Side-chain replacements in a nanobody against a DUF1857 family protein

The target is a DUF1857 family protein from Gammaproteobacteria, possibly a single domain of it. The site combines a helical face of aromatic and small side chains with neighbouring hydrophobic strands and loops.

Target: MQFEHLVQVNDRTLVDLPVLDRLQLWEGLVCRAREPQYFVVGLERFEILVDDGDRLHRRLYLPGLVVEDEVVLKAPDSAHYSIKPSAEVAGGSLDMTIEEPEPGSLFVRFAYCTRYLQPLGDELPYDAFVKQAYIAMDVETIATIRDRFGASAASGS

Starting nanobody: QLQLQESGPGLVKPSETLSLTCTVSGGSINARNNFWGWIRQPPGKGLEWIGHILNLRIPFYNPSLENRVTISVDTSKNQFSLKLSSVTAADTAVYYCARVLIYSIANIWREVRGQGTLVTVSS

Folding the sequences together gives this model.
Amino acid sequence: MQFEHLVQVNDRTLVDLPVLDRLQLWEGLVCRAREPQYFVVGLERFEILVDDGDRLHRRLYLPGLVVEDEVVLKAPDSAHYSIKPSAEVAGGSLDMTIEEPEPGSLFVRFAYCTRYLQPLGDELPYDAFVKQAYIAMDVETIATIRDRFGASAASGS
Amino acid sequence: QLQLQESGPGLVKPSETLSLTCTVSGGSINARNNFWGWIRQPPGKGLEWIGHILNLRIPFYNPSLENRVTISVDTSKNQFSLKLSSVTAADTAVYYCARVLIYSIANIWREVRGQGTLVTVSS
């Protein structure tokens, strides 16, 4: 599966929506890598196995599943996630790239390159399910960043 | 353990509305990253996806059925429902409710499916 999704970060037509600058958005993407408990639903615990500043090796514990990945951070532009293949996980990648076509007009491009370890047989549109889930998760990722890093935003008010 | 149980009439007359309920036990319907929905298998045919709701808010439906399908949620009863309007004999099938959990980082999902219930559309 190869799939891209562009999420608008600032939308001035929504007056109550917190506005981010590029550095706040970047801090949010770094936070997603370093503190996955705020972003990864169902995460039971995690470990940062290696942290070289711009490169992380992580172990993530989910219900019935352990995943290892590598994150490469290119400040203040992009985060690249590479999932380590295992018996239960085919591996894959996710790029999050900040795009700013005009000053203050911020977007994040989510680019997935992933495979499935699916048994043959029941061919339902699970590929469409995964794409729709990732679209929703990407929107929620940006919403979480707005809530935690947005100017004048009051958490829980 | 999460379990799903279909309930509803096994016989529906043509042109009427098919209505099924799925009762969820051993887990909450409010759990995040969950798709709740319906699949069917007509006699002698493969599975056909009907629709799902993500996070109780974002519905998506099979385009071939979307004008006739509504999936709704009752969080107070930990249930979700299917309504399929204007049924014909072609809608005779075993109907399954399902939960699909999407892991946000691993391109993996896990599915729990009910045992299924036969619905016959007949005069």
């Amino acid at each position: 599966m190869q799939f891209e999704h562009l999420v608008q970060v600032n939308d001035r037509t929504l007056v109550d929506l917190p506005v981010l600058d590029r550095l706040q958005l970047w801090e949010g993407l770094v936070c997603r890598a370093r503190e996955p408990q705020y972003f990864v639903v169902g995460l039971e615990r995690f470990e940062i196995l290696v942290d070289d500043g711009d490169r992380l090796h992580r172990r993530l514990y989910l219900p019935g599943l352990v995943v290892e990945d590598e994150v490469v951070l290119k400040a203040p532009d992009s985060a690249h996630y590479s999932i380590k293949p295992s018996a239960e996980v085919a591996g894959g990648s996710l790029d999050m790239t900040i795009e700013e076509p005009e000053p203050g007009s911020l977007f994040v491009r989510f680019a997935y390159c992933t495979r499935y370890l699916q048994p043959l047989g029941d061919e339902l549109p699970y590929d469409a399910f995964v794409k729709q889930a990732y679209i929703a998760m990407d929107v929620e990722t940006i919403a979480t960043i707005r809530d935690r890093f947005g100017a004048s935003a009051a958490s829980g008010s | 353990q999460l379990q799903l149980q279909e309930s509803g009439p096994g016989l529906v007359k043509p042109s009427e509305t098919l209505s099924l309920t799925c009762t969820v036990s051993g887990g909450s319907i409010n759990a995040r990253n969950n798709f709740w929905g319906w699949i069917r298998q007509p006699p002698g045919k493969g599975l056909e996806w009907i629709g799902h709701i993500l996070n109780l808010r974002i519905p998506f439906y099979n385009p071939s059925l979307e004008n006739r399908v509504t999936i709704s949620v009752d969080t107070s009863k930990n249930q979700f429902s299917l309504k399929l309007s204007s049924v014909t004999a072609a809608d005779t099938a075993v109907y399954y409710c399902a939960r699909v959990l999407i892991y946000s980082i691993a391109n993996i999902w896990r599915e729990v499916r009910g045992q299924g219930t036969l619905v016959t559309v007949s005069s």

All structures, and whether each replacement helps or harms binding, are computed predictions that no measurement has confirmed. Numbering is sequential along each chain. Each mutant is compared with the incumbent, the best design so far.

Initially, the nanobody's CDR3 loop reaches target Leu62, Leu65 and Tyr134, while CDR1 and CDR2 meet the helix around target Phe129 and Gln132.

The first mutant, p.Glu111Arg in CDR3, scores far below the starting design. Arginine still lies against target Tyr126 but loses glutamate's hydrogen bond to it, and the salt bridge from binder Arg32 to target Glu140 also disappears.

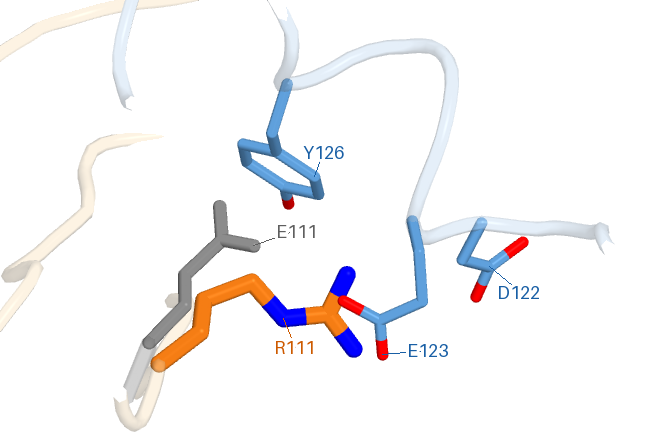
p.Glu111Arg, old binder overlaid on the new pose, with the old side chain gray, the new orange, and target Asp122, Glu123 and Tyr126 blue. Throughout, dashed lines are the polar contacts of just the one model drawn; a bond that most other predictions lack is treated as absent in the text.

Next door, p.Arg110Asn also falls far below the incumbent. Arginine only grazes target Gly64, Leu65 and Glu88, and asparagine makes no lasting contact. The nanobody shifts position, suggesting that arginine helps orient CDR3.

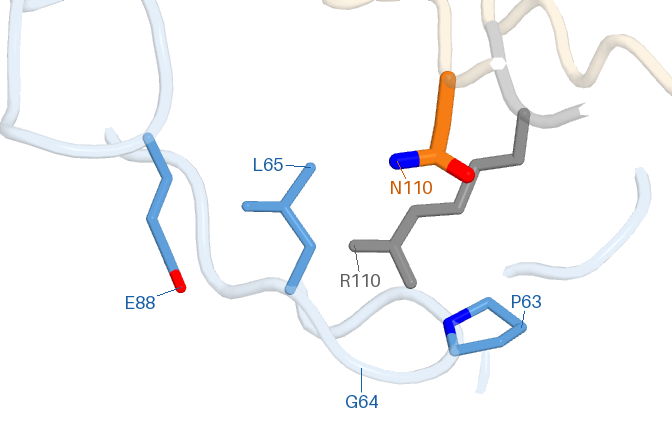
p.Arg110Asn beside target Gly64, Leu65 and Glu88.

With p.Asn107Gly, CDR3's next mutant scores about level. Asparagine hydrogen-bonds to target Thr114, Tyr134 and the Arg115 backbone, whereas glycine hardly reaches the surface. Those bonds may only just repay the cost of removing water from the amide.

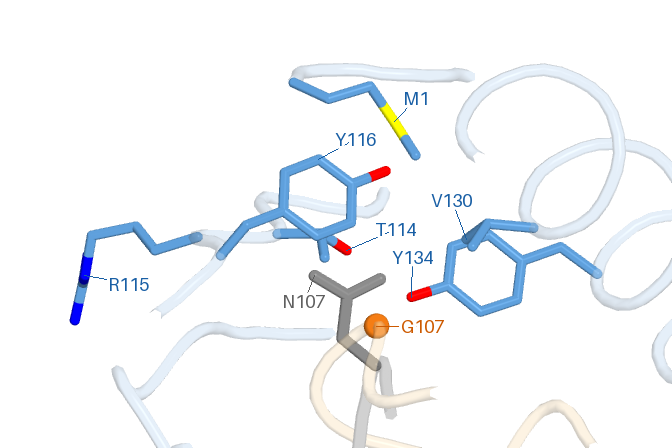
p.Asn107Gly with target Thr114, Arg115 and Tyr134.

In CDR1, p.Arg32His scores below the incumbent. Histidine keeps the contact with target Val41 but, being shorter and mostly neutral, does not reproduce the salt bridge to target Glu140.

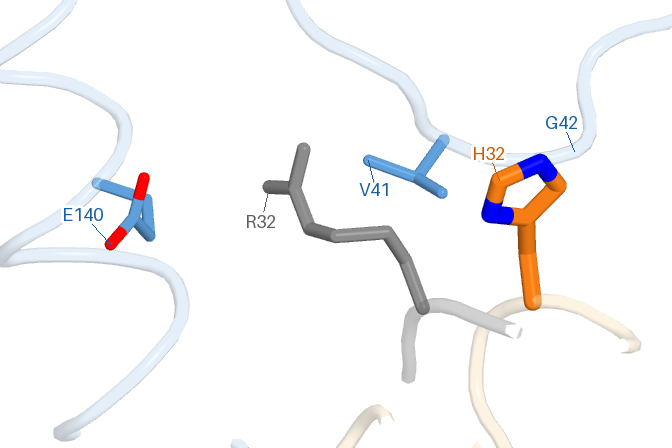
p.Arg32His near target Val41 and Glu140.

The CDR3 replacement p.Ala106Pro comes in below the incumbent. Alanine touches the target lightly, while proline presses against target Leu62, Val67 and Ile83. Binder Ile105 loses target Leu62 and Val67, so proline may displace a useful neighbour.

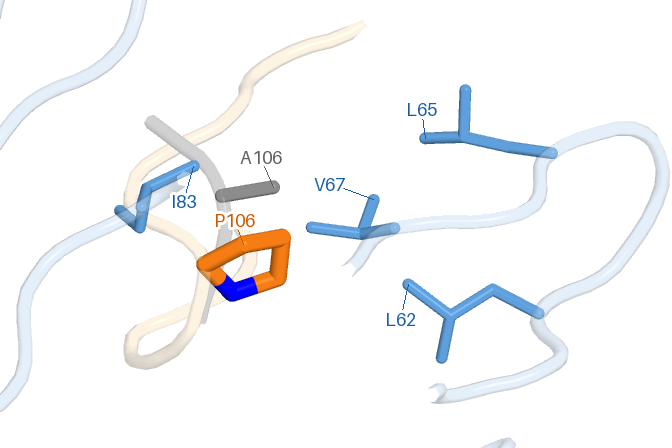
p.Ala106Pro among target Leu62, Val67 and Ile83.

Spanning CDR2 and CDR3, p.Leu54Tyr + p.Phe60Trp + p.Tyr103Trp scores below the incumbent. Tyrosine adds a hydrogen bond to target Glu140, and binder Trp60 keeps phenylalanine's partners. Binder Trp103 moves its hydrogen bond from the target's Pro63 backbone to Val41's and loses target Leu65. No single replacement can be blamed.

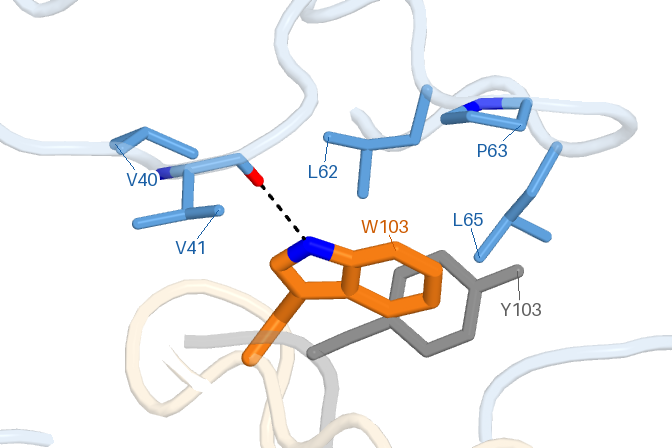
p.Tyr103Trp with target Val41, Leu62 and Pro63.

Back in CDR1, p.Arg32Ile lands below the incumbent. Like histidine, isoleucine retains target Val41 without pairing with Glu140, which suggests that arginine's charge matters.

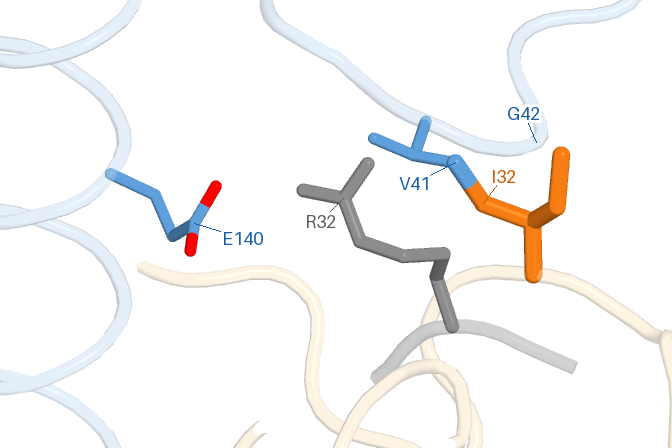
p.Arg32Ile near target Val41 and Glu140.

The mutant p.Ala106Gly scores above the starting design and becomes the incumbent. Glycine, like alanine, only brushes target Ile83 and Val89, but binder Ser104 gains a hydrogen bond to the target's Val41 backbone. Flexibility may let CDR3 settle in a way that rigid proline prevents.

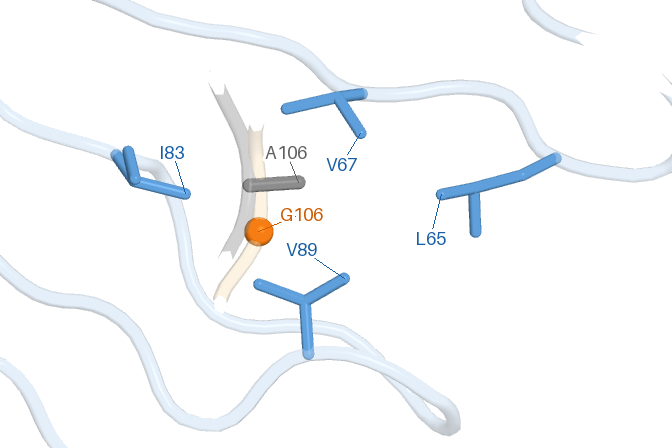
p.Ala106Gly among target Val67, Ile83 and Val89.

On this background, p.Glu111Arg scores below the incumbent. This time arginine hydrogen-bonds to target Tyr126 and adds a salt bridge to target Glu123, while binder Asn107 loses its backbone bond to target Tyr134. These contacts do not readily explain the decline.

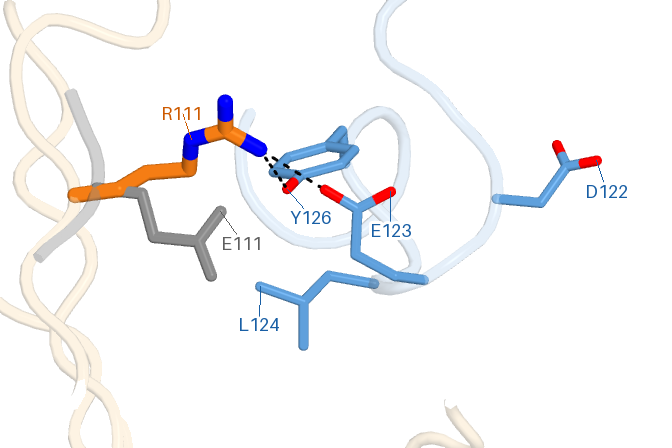
p.Glu111Arg beside target Glu123 and Tyr126.

Also in CDR3, p.Ile102Glu drops far below the incumbent. Isoleucine nestles against target Phe129, Val130 and Ala133. Glutamate instead meets target Met137 as the binding geometry changes, probably because that nonpolar patch cannot accommodate a charge.

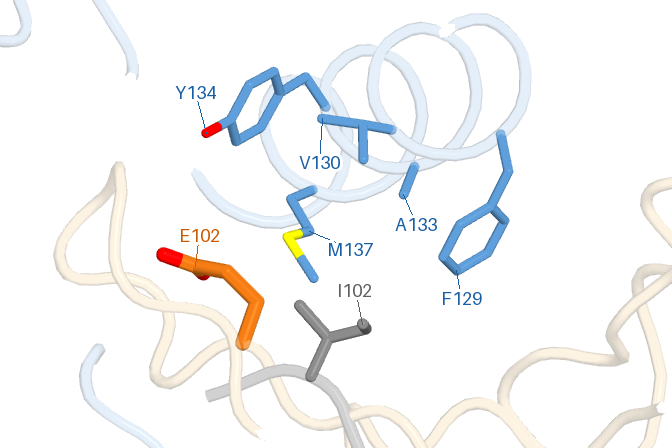
p.Ile102Glu with target Phe129, Val130, Ala133 and Met137.

The CDR2 replacement p.Leu54Phe scores above the incumbent and is kept. Leucine rests on target Gln132, while phenylalanine also covers Ala133 and Ala136. These small alanines plausibly leave room for a flat ring against the helix.

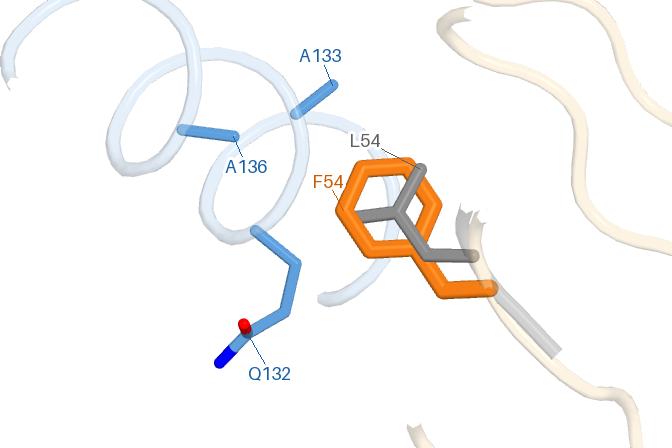
p.Leu54Phe beside target Gln132, Ala133 and Ala136.

With one replacement in each CDR, p.Phe35Tyr + p.His52Phe + p.Ile108Val rises above the incumbent, and all three carry forward. Tyrosine's hydroxyl allows a hydrogen bond to the target's Phe129 backbone. Phenylalanine adds target Leu124 to histidine's contact with Phe129, and valine keeps target Leu65 but releases Glu88. Their separate contributions are unknown.

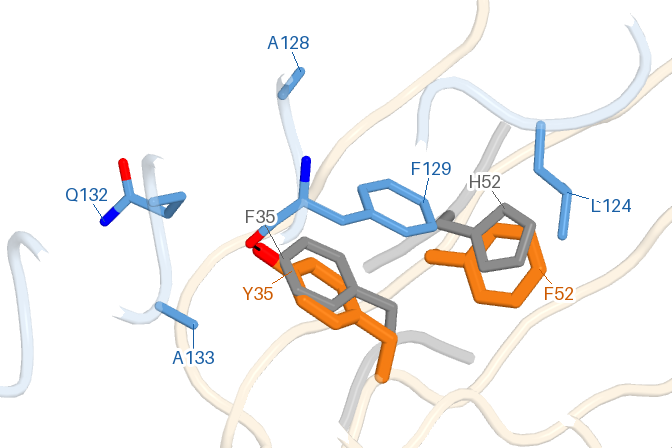
p.Phe35Tyr + p.His52Phe near target Leu124 and Phe129.

In CDR3, p.Leu101Ala scores far below the incumbent. Neither side chain touches the target consistently, yet binder Tyr103, Ser104 and Asn107 all lose hydrogen bonds to it. Leucine may brace the loop from within.

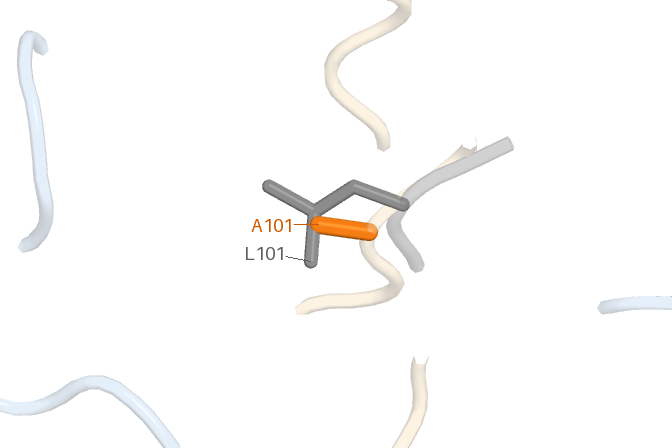
p.Leu101Ala, with no target residue close enough to draw.

The pair p.Tyr35Trp + p.Val108Lys scores above the incumbent and succeeds it. Tryptophan preserves the bond to the target's Phe129 backbone and adds contact with Gln132. Lysine keeps target Leu65, reaches Val89 and hydrogen-bonds to the Glu88 backbone, as suits a long hydrocarbon stem with a polar tip. Either or both could explain the gain.

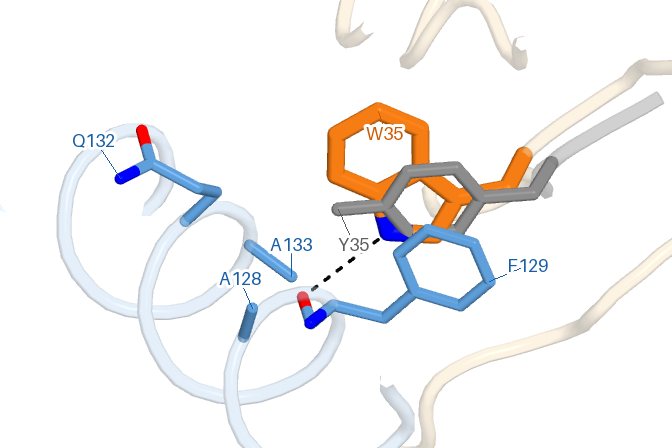
p.Tyr35Trp beside target Phe129 and Gln132.

In CDR2, p.Phe54Val falls far below the incumbent. Valine loses the ring's contacts with target Ala133 and Ala136, and binder Trp35 loses its hydrogen bond. As with leucine, the side chain seems too small to cover this stretch of helix.

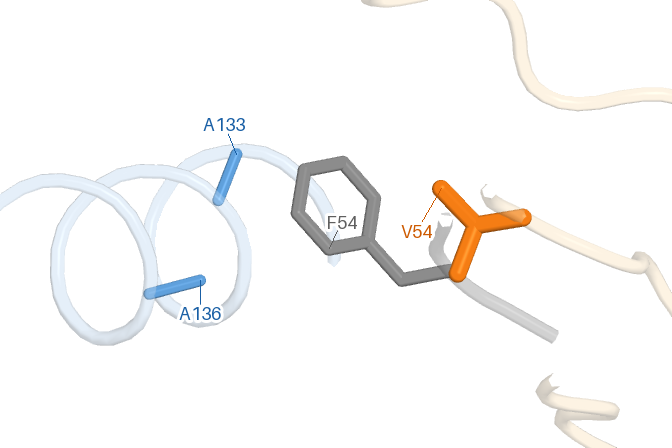
p.Phe54Val near target Ala133 and Ala136.

The combination p.Phe54Tyr + p.Asn107Leu + p.Glu111Ile scores far below the incumbent. Tyrosine keeps target Ala136 but loses Ala133. Leucine gives up asparagine's hydrogen bonds while reaching target Val130, and isoleucine forfeits glutamate's bond to target Tyr126. The lost polar contacts may matter, though the replacements cannot be judged separately.

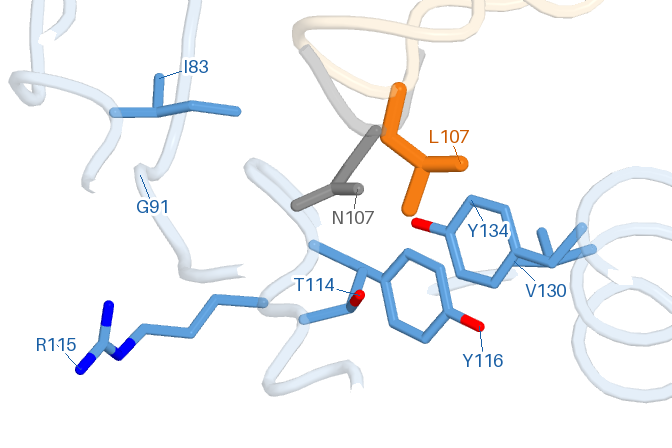
p.Asn107Leu among target Thr114, Tyr116 and Val130.

For p.Phe52His + p.Asn107Ser, the result is below the incumbent. Histidine gives up target Leu124, and serine retains the backbone-mediated bond to target Tyr134 without asparagine's other hydrogen bonds. Glycine's earlier tolerance at binder position 107 casts suspicion on histidine, but the background has since changed.

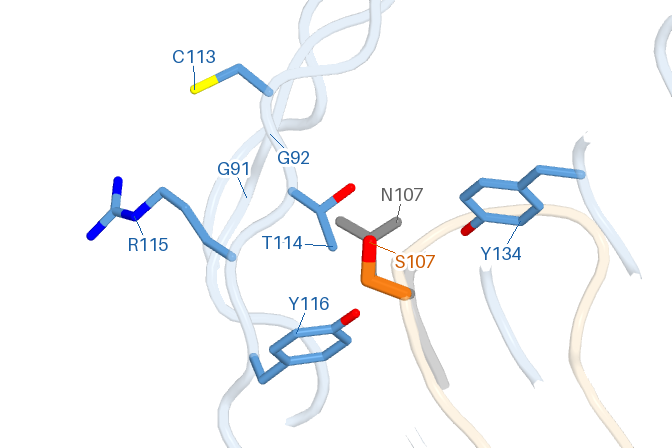
p.Asn107Ser with target Gly91, Tyr116 and Tyr134.

Within CDR3, p.Ile102Val + p.Gly106Pro + p.Trp109Met scores below the incumbent. Valine trades target Phe129 and Val130 for Met137, proline meets target Ile83, and methionine loses tryptophan's contacts with target Tyr116 and Gln118. Both altered packing and a stiffer loop are plausible causes.

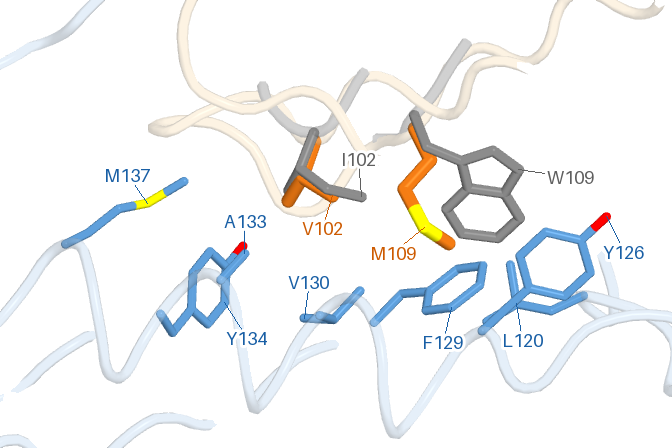
p.Trp109Met + p.Ile102Val near target Leu120, Tyr126, Val130 and Met137.

The overall best design carries p.Phe35Trp + p.His52Phe + p.Leu54Phe + p.Ala106Gly + p.Ile108Lys. It scores far above the start, and its interface is predicted with confidence.

Final nanobody: QLQLQESGPGLVKPSETLSLTCTVSGGSINARNNWWGWIRQPPGKGLEWIGFIFNLRIPFYNPSLENRVTISVDTSKNQFSLKLSSVTAADTAVYYCARVLIYSIGNKWREVRGQGTLVTVSS

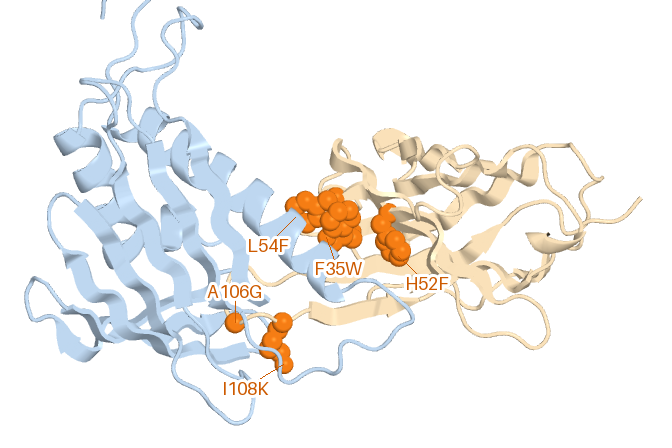
The final complex, with the target pale blue, the binder pale orange and side chains that differ from the start as orange spheres.

Against this target, the predictions favor broad aromatic coverage from target Leu124 to Ala136, supplied by binder Trp35, Phe52, Phe54 and Phe60, with nonpolar Ile102 alongside. Of these, Phe54 and Ile102 have the clearest individual support. Binder Tyr103, Ile105 and Lys108 cover the hydrophobic strands, Trp109 lies against target Tyr116 and Tyr126, and binder position 106 does best as flexible glycine. The favored polar partners are binder Arg32 for target Glu140 and binder Glu111 for target Tyr126, whereas binder Asn107 appears less important than its hydrogen bonds suggest.

In the binder, the predictions argue against a negative charge at 102, proline at 106, a small side chain at 54 and arginine at 111. They also favor keeping Leu101 and Arg110, which may shape CDR3 and whose value is easy to miss from target contacts alone.